Client: The target is bacterial 2-amino-3-ketobutyrate coenzyme A ligase.

Target sequence: MAANLASVDILEESEELVTRLRENGDFLKKELSAIGFNTGNSETPITPVIIGEAQDAKTFSAKLFENGVFATAIVFPTVPRGTARIRCMVSAAHSKNDLSLAVERFAKVGREMGIIS

Starting minibinder: SLREEIVARFRELFHRGKRVLDEAADKLNSPALFDDVEEVFDIFYALIATFISGIKGPLSEEFVKRFYELADQLEAILEKIERRLAQ

Consultant: All the structures and binding effects discussed here are computed predictions, not measurements.

Client: If the binder carries F51I, does its binding get stronger?

Consultant: No, it is predicted to weaken. The binder's Phe51, in helix 2, rests against target Ile10 and Leu11. The variant has no reliable pose, but the shorter, branched isoleucine may cover that hydrophobic pair less well.

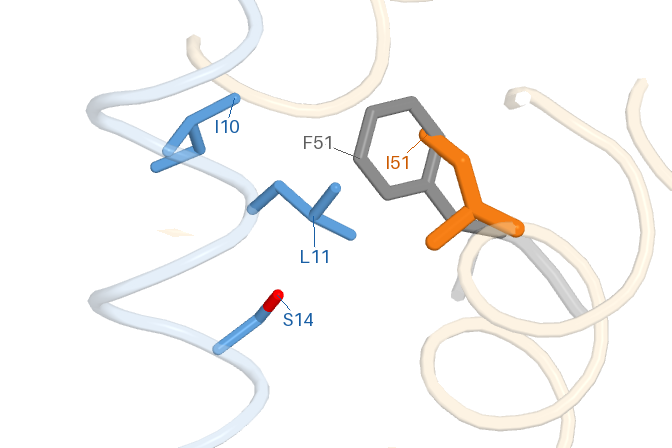
F51I overlaid on the baseline pose near target Ile10, Leu11 and Ser14, with the old side chain gray, the new one orange and target residues blue. Only one of the repeated predictions is pictured each time, with dashes for its possible hydrogen bonds; only those that persist from model to model count as bonds in the text.

Client: Can you tell me whether Y45G damages the interface?

Consultant: Yes, predicted binding suffers. Tyr45, in the binder's helix 2, meets target Leu21, whereas glycine makes no lasting contact. Nearby contacts also rearrange. Glycine probably leaves nonpolar surface uncovered and may loosen the helix.

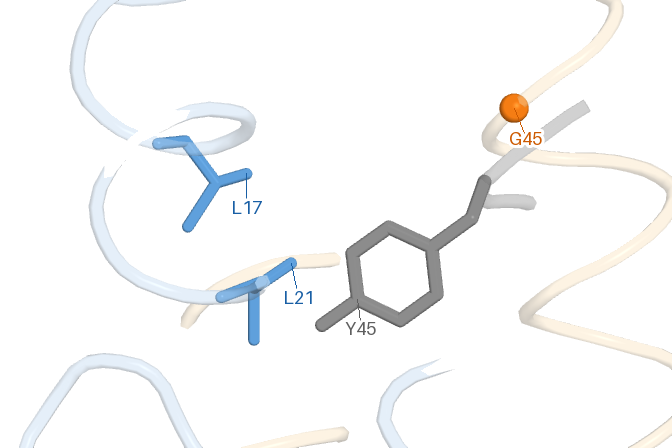
Y45G beside target Leu17 and Leu21.

Client: Relative to the baseline, is H15R+A32E+I48F a tighter or a looser binder?

Consultant: Much looser, by prediction. In the baseline, binder His15 grazes target Ile10 and Glu13, binder Ala32 has no steady partner, and binder Ile48 skims target Ser14, Leu17 and Val18. Phenylalanine might crowd that target helix, but without a dependable pose the cause stays open.

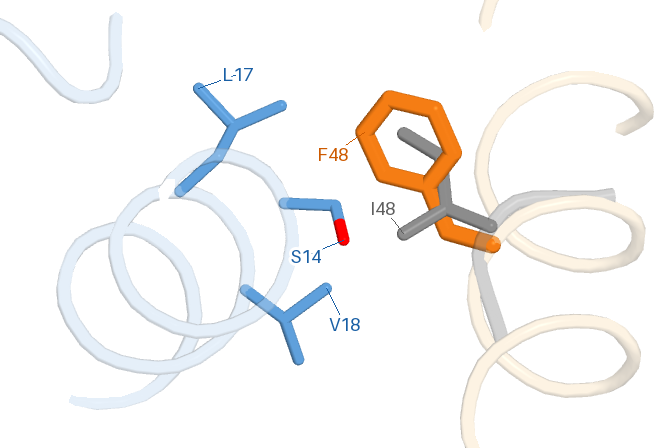
I48F overlaid on the baseline pose near target Ser14, Leu17 and Val18.

Client: What would you expect N29W to do to binding, if anything?

Consultant: Probably nothing. The binder's loop residue Asn29 only brushes target Phe65. Tryptophan settles against target Phe70, but binder Leu28 loses its contact there, so one hydrophobic contact seems to replace another.

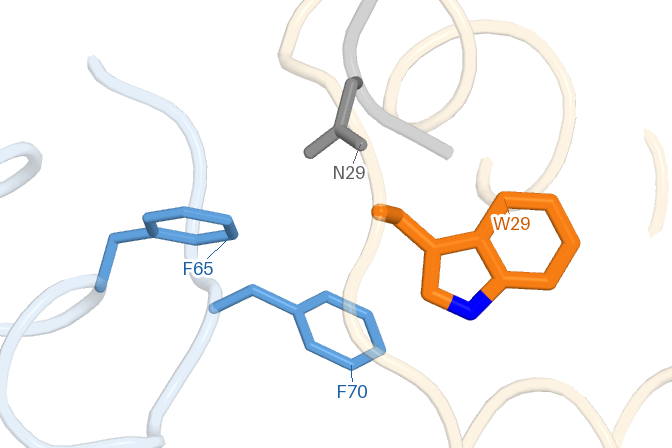
N29W with target Phe65 and Phe70.

Client: What is the expected outcome of A25V?

Consultant: Improved binding is predicted. Ala25, in the binder's helix 1, has no stable contact, while valine reaches target Met89 and Ser91. Binder Leu28 and Phe34 also gain contacts, although Asp42 loses its salt bridge to target Arg87. The extra methyl groups plausibly fill a gap. This variant becomes the baseline.

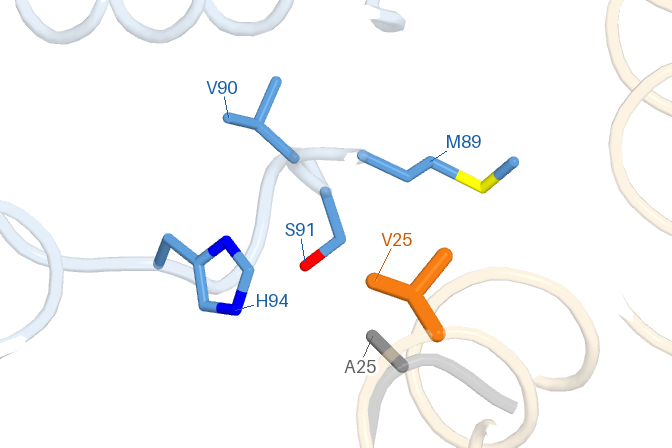
A25V near target Met89, Val90, Ser91 and His94, with the old binder overlaid on the new pose.

Client: Is H15K favourable or unfavourable for binding?

Consultant: Unfavourable in the model. In this baseline, binder His15 hydrogen-bonds to target Glu13 from helix 1. Lysine finds no steady partner despite its complementary charge, suggesting that histidine's geometry matters more here.

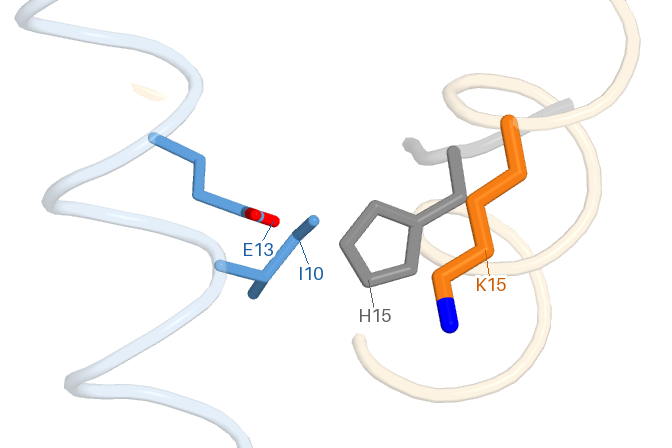
H15K beside target Ile10 and Glu13.

Client: Would binding get stronger with F34L?

Consultant: No, it is expected to weaken instead. From helix 2, binder Phe34 spans target Ile46, Phe70, Thr72, Arg87 and Met89. Leucine keeps only Phe70, and binder Val25 and Leu28 slip off target Met89. The broad ring appears to anchor this region.

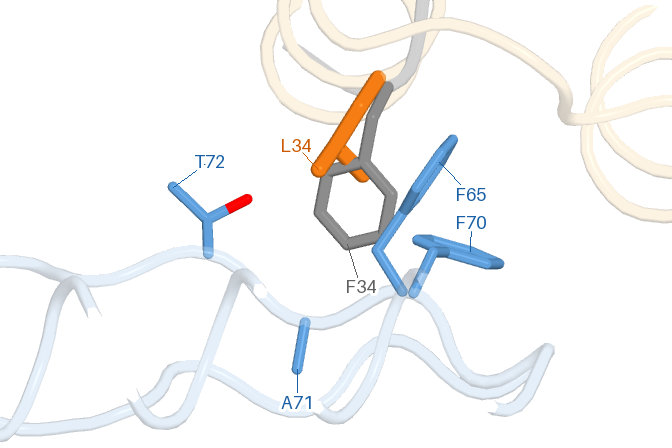
F34L near target Phe65, Phe70, Ala71 and Thr72, with the old binder overlaid on the new pose.

Client: Does R11Y+K18Q+F44A damage the interface?

Consultant: Yes, modelled binding suffers badly, and no trustworthy pose emerges. Binder Arg11 hydrogen-bonds to the target's Ala6 backbone, pairs with its Asp9 and lies against its Ile10. Binder Lys18 and Phe44 both touch target Leu17. Losing polar anchoring and packing together could explain the drop, but no single substitution can be blamed.

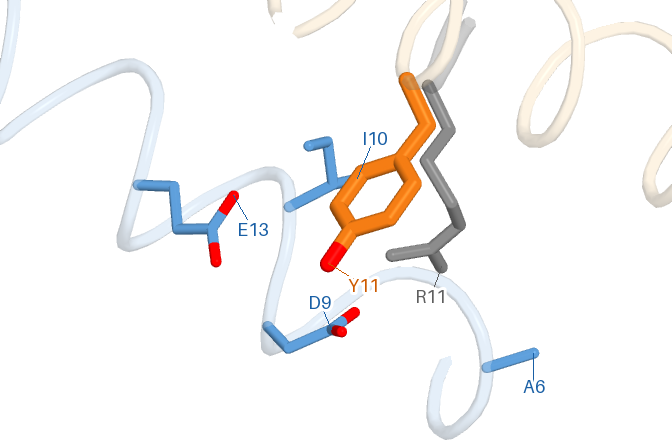
R11Y overlaid on the baseline pose near target Ala6, Asp9, Ile10 and Glu13.

Client: Is F10M+V25A+F44M tighter or looser than the baseline?

Consultant: Looser, as computed. Binder Phe10 sits against target Ile10 and Ser14, and binder Phe44 against target Leu17; the methionines merely graze these partners. Alanine gives up valine's contacts with target Met89 and Ser91. That reversal probably contributes, given the A25V result, while the methionines' share is unclear.

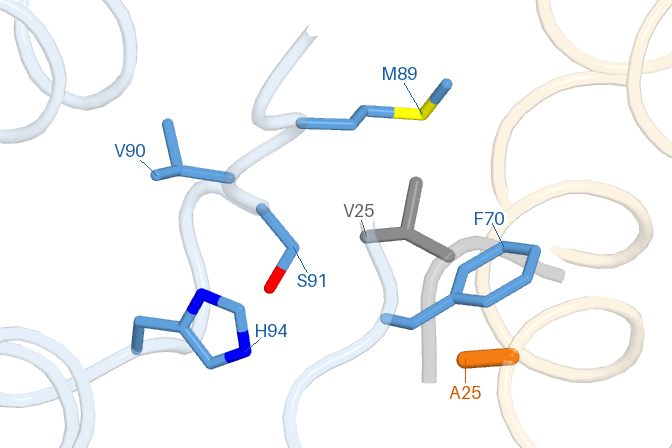
V25A with target Phe70, Met89, Val90, Ser91 and His94.

Client: What do you expect D35N to do to binding strength?

Consultant: I expect it to weaken binding. Asp35, in the binder's helix 2, forms a salt bridge with target Arg87. Asparagine is similar in size but neutral and holds no contact, which points to the charge. Binder Val25 and Leu28 also lose touch with target Met89.

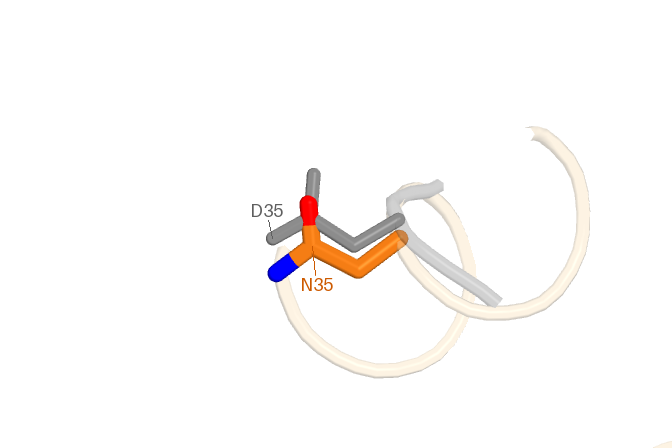
D35N with the old binder overlaid on the new pose and no target residue near enough to draw.

Client: What outcome is expected for N29L+F41Y+I52F?

Consultant: Greatly diminished binding is predicted. In the baseline, binder Asn29 brushes target Phe70, binder Phe41 nestles among target Leu21, Pro45 and Met89, and binder Ile52 touches target Leu11. A tyrosine hydroxyl might suit the nonpolar patch poorly, but the variant cannot be placed confidently, and any of the substitutions could be responsible.

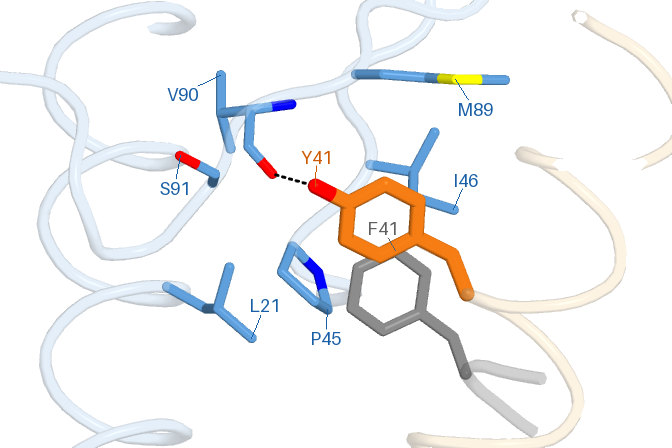
F41Y among target Leu21, Pro45, Ile46, Met89, Val90 and Ser91.

Client: Is L21Y+P31M+Y45M favourable or unfavourable?

Consultant: Neither; it looks neutral in the predictions. Where binder Leu21 grazes target Ser91, tyrosine meets the target's Met89 and Ser91 and hydrogen-bonds to its Val90 backbone. Binder Met31 firms up a contact with target Thr72. Binder Met45 keeps target Val18 and Leu21 but drops Pro45, and some packing is lost elsewhere. Gains and losses may cancel, and the baseline stays.

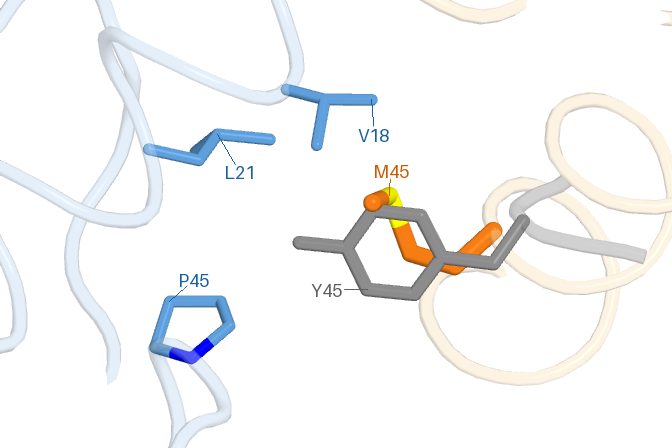
Y45M beside target Val18, Leu21 and Pro45.

Client: If the binder carries I52K, does binding get stronger?

Consultant: Yes, it is predicted to get much stronger. Binder Ile52, in helix 2, leans on target Leu11. Lysine keeps that contact and adds a salt bridge to target Glu15. Its hydrocarbon stem and charged tip apparently suit both neighbours, even though binder Ile55 leaves target Leu11. The baseline now carries A25V+I52K.

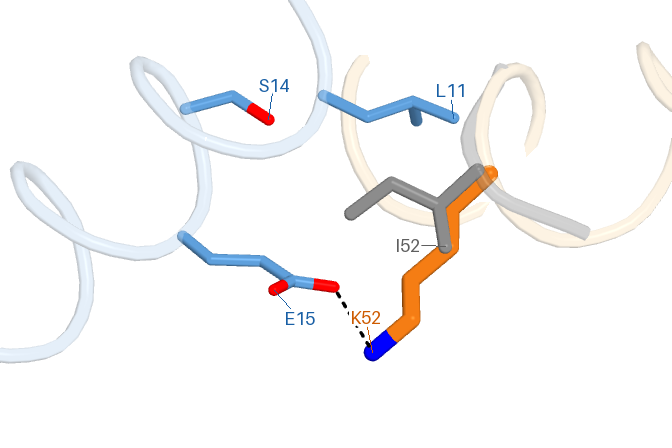
I52K with target Leu11, Ser14 and Glu15.

Client: Can you tell me whether F10Y+V40G+Y45L harms the interface?

Consultant: No, it is expected to benefit binding. Binder Tyr10 retains phenylalanine's contact with target Ile10 and adds a hydrogen bond to target Ser14. Binder position 40 has no steady partner either way, and Leu45 only skims target Val18, Leu21 and Pro45, where tyrosine sits snugly. The hydrogen bond is a plausible contributor, but no variant isolates it. All three substitutions join the baseline.

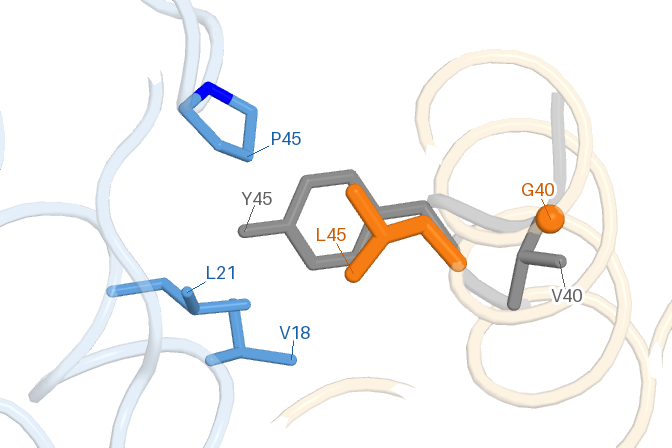
Y45L and V40G with target Val18, Leu21 and Pro45.

Client: Against that baseline, is F14H tighter or looser?

Consultant: Neither; predicted affinity is about level. Binder Phe14, in helix 1, covers target Ile10, Glu13, Ser14 and Leu17. Histidine loses Leu17 but hydrogen-bonds to Ser14, perhaps an even trade. The binder keeps Phe14.

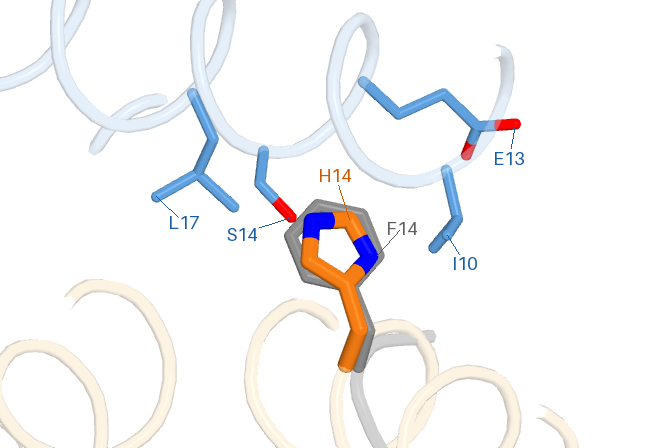
F14H against target Ile10, Glu13, Ser14 and Leu17.

Client: What would you expect P31M alone to do?

Consultant: Probably nothing to modelled binding. Binder Pro31, early in helix 2, lightly touches target Phe70 and Thr72. Methionine extends toward target Ala73 and Ile74 too, but every contact remains glancing.

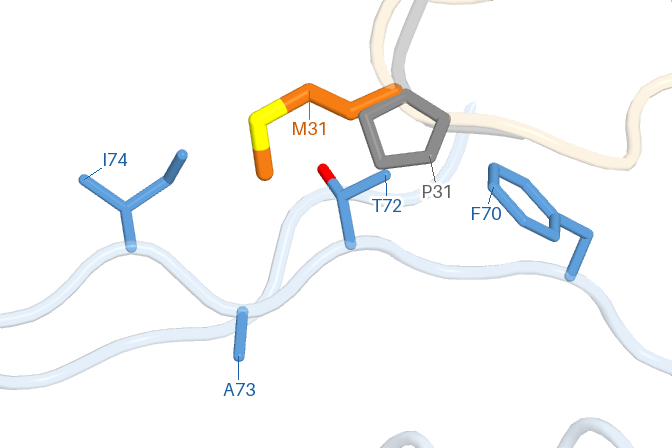
P31M near target Phe70, Thr72, Ala73 and Ile74.

Client: What is the expected outcome of A32E alone?

Consultant: Binding is predicted to stay about the same. Neither side chain engages the target from this helix 2 position. That suggests the drop with H15R+A32E+I48F comes from the other substitutions, though the baseline differs.

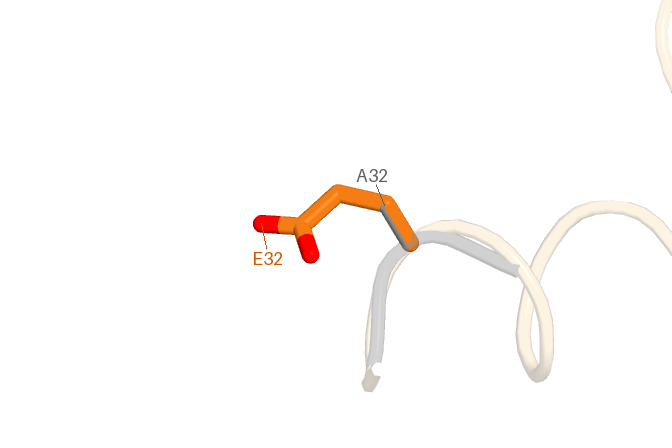
A32E, with no target residue close enough to show.

Client: Is V37F favourable or unfavourable?

Consultant: Strongly unfavourable, by prediction. Both valine and phenylalanine touch target Met89 from helix 2. With the ring present, however, binder Asp22, Val25 and Phe34 lose target Ala93, Met89 and Ile46, respectively. Its bulk probably wedges the surfaces apart.

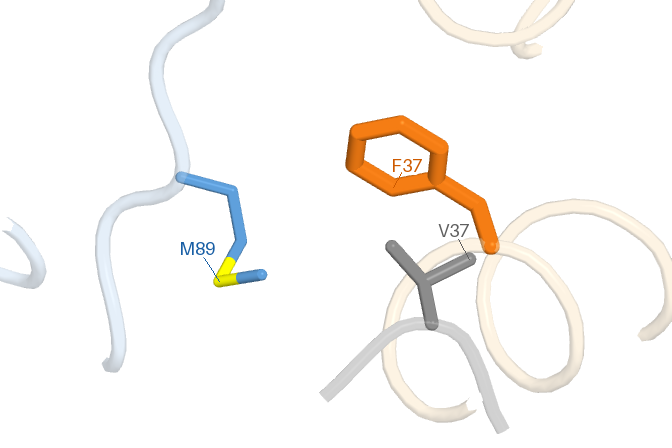
V37F beside target Met89.

Client: Would P31V make binding stronger?

Consultant: No, computed binding stays about the same. Like proline, valine only brushes target Phe70 and Thr72. Together with P31M, this suggests a tolerant position at the interface's edge.

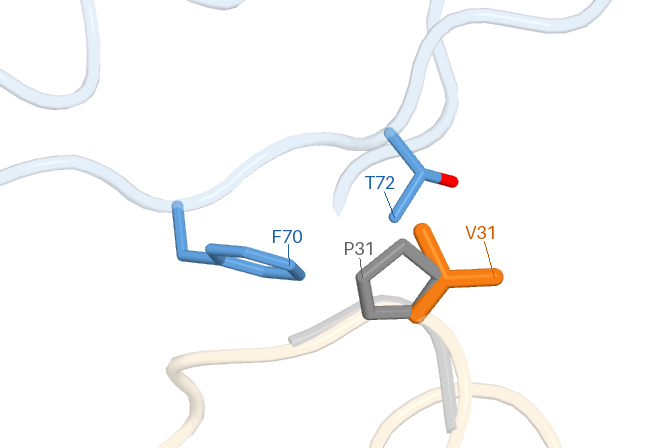
P31V near target Phe70 and Thr72.

Client: Which design ranks best overall?

Consultant: The one carrying F10Y+A25V+V40G+Y45L+I52K. It has a confidently modelled interface and is predicted to bind far better than the start.

Its sequence: SLREEIVARYRELFHRGKRVLDEAVDKLNSPALFDDVEEGFDIFLALIATFKSGIKGPLSEEFVKRFYELADQLEAILEKIERRLAQ

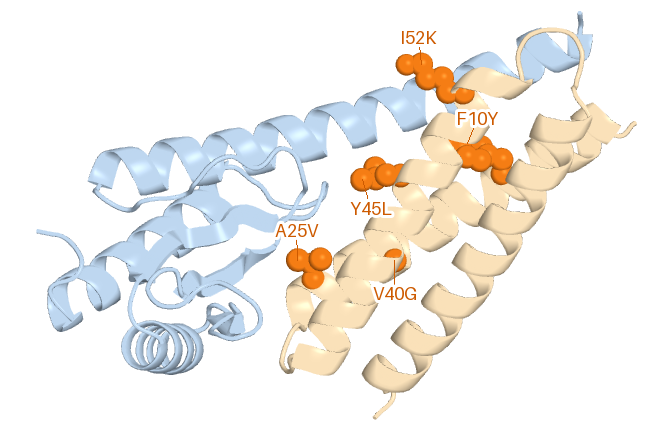
The whole final complex, with the target pale blue, the binder pale orange and side chains that differ from the start as orange spheres.

Client: What does this target want from a binder?

Consultant: Along the target helix bearing Ile10, Leu11 and Leu17, the predictions favour nonpolar cover with well-placed polar partners. The binder's Tyr10, Phe14, Phe44 and Phe51 supply rings, with histidine tolerated at 14. Its Arg11, His15 and Lys52 pair with target Asp9, Glu13 and Glu15, respectively, and lysine at 52 gives the largest predicted gain.

Around target Met89, they favour close fit: on the binder, valine at 25 and 37, a broad ring at 34, and probably phenylalanine at 41. They also favour acidic side chains near target Arg87, keeping binder Asp35, although Glu38 makes that salt bridge in the final model. Binder positions 29, 31 and 32 look tolerant of the single substitutions tried.

They argue against shrinking binder residues 34 or 51, adding a ring at 37, neutralising 35, or placing lysine at 15 or glycine at 45. An added contact seems to help little when it displaces a neighbour's.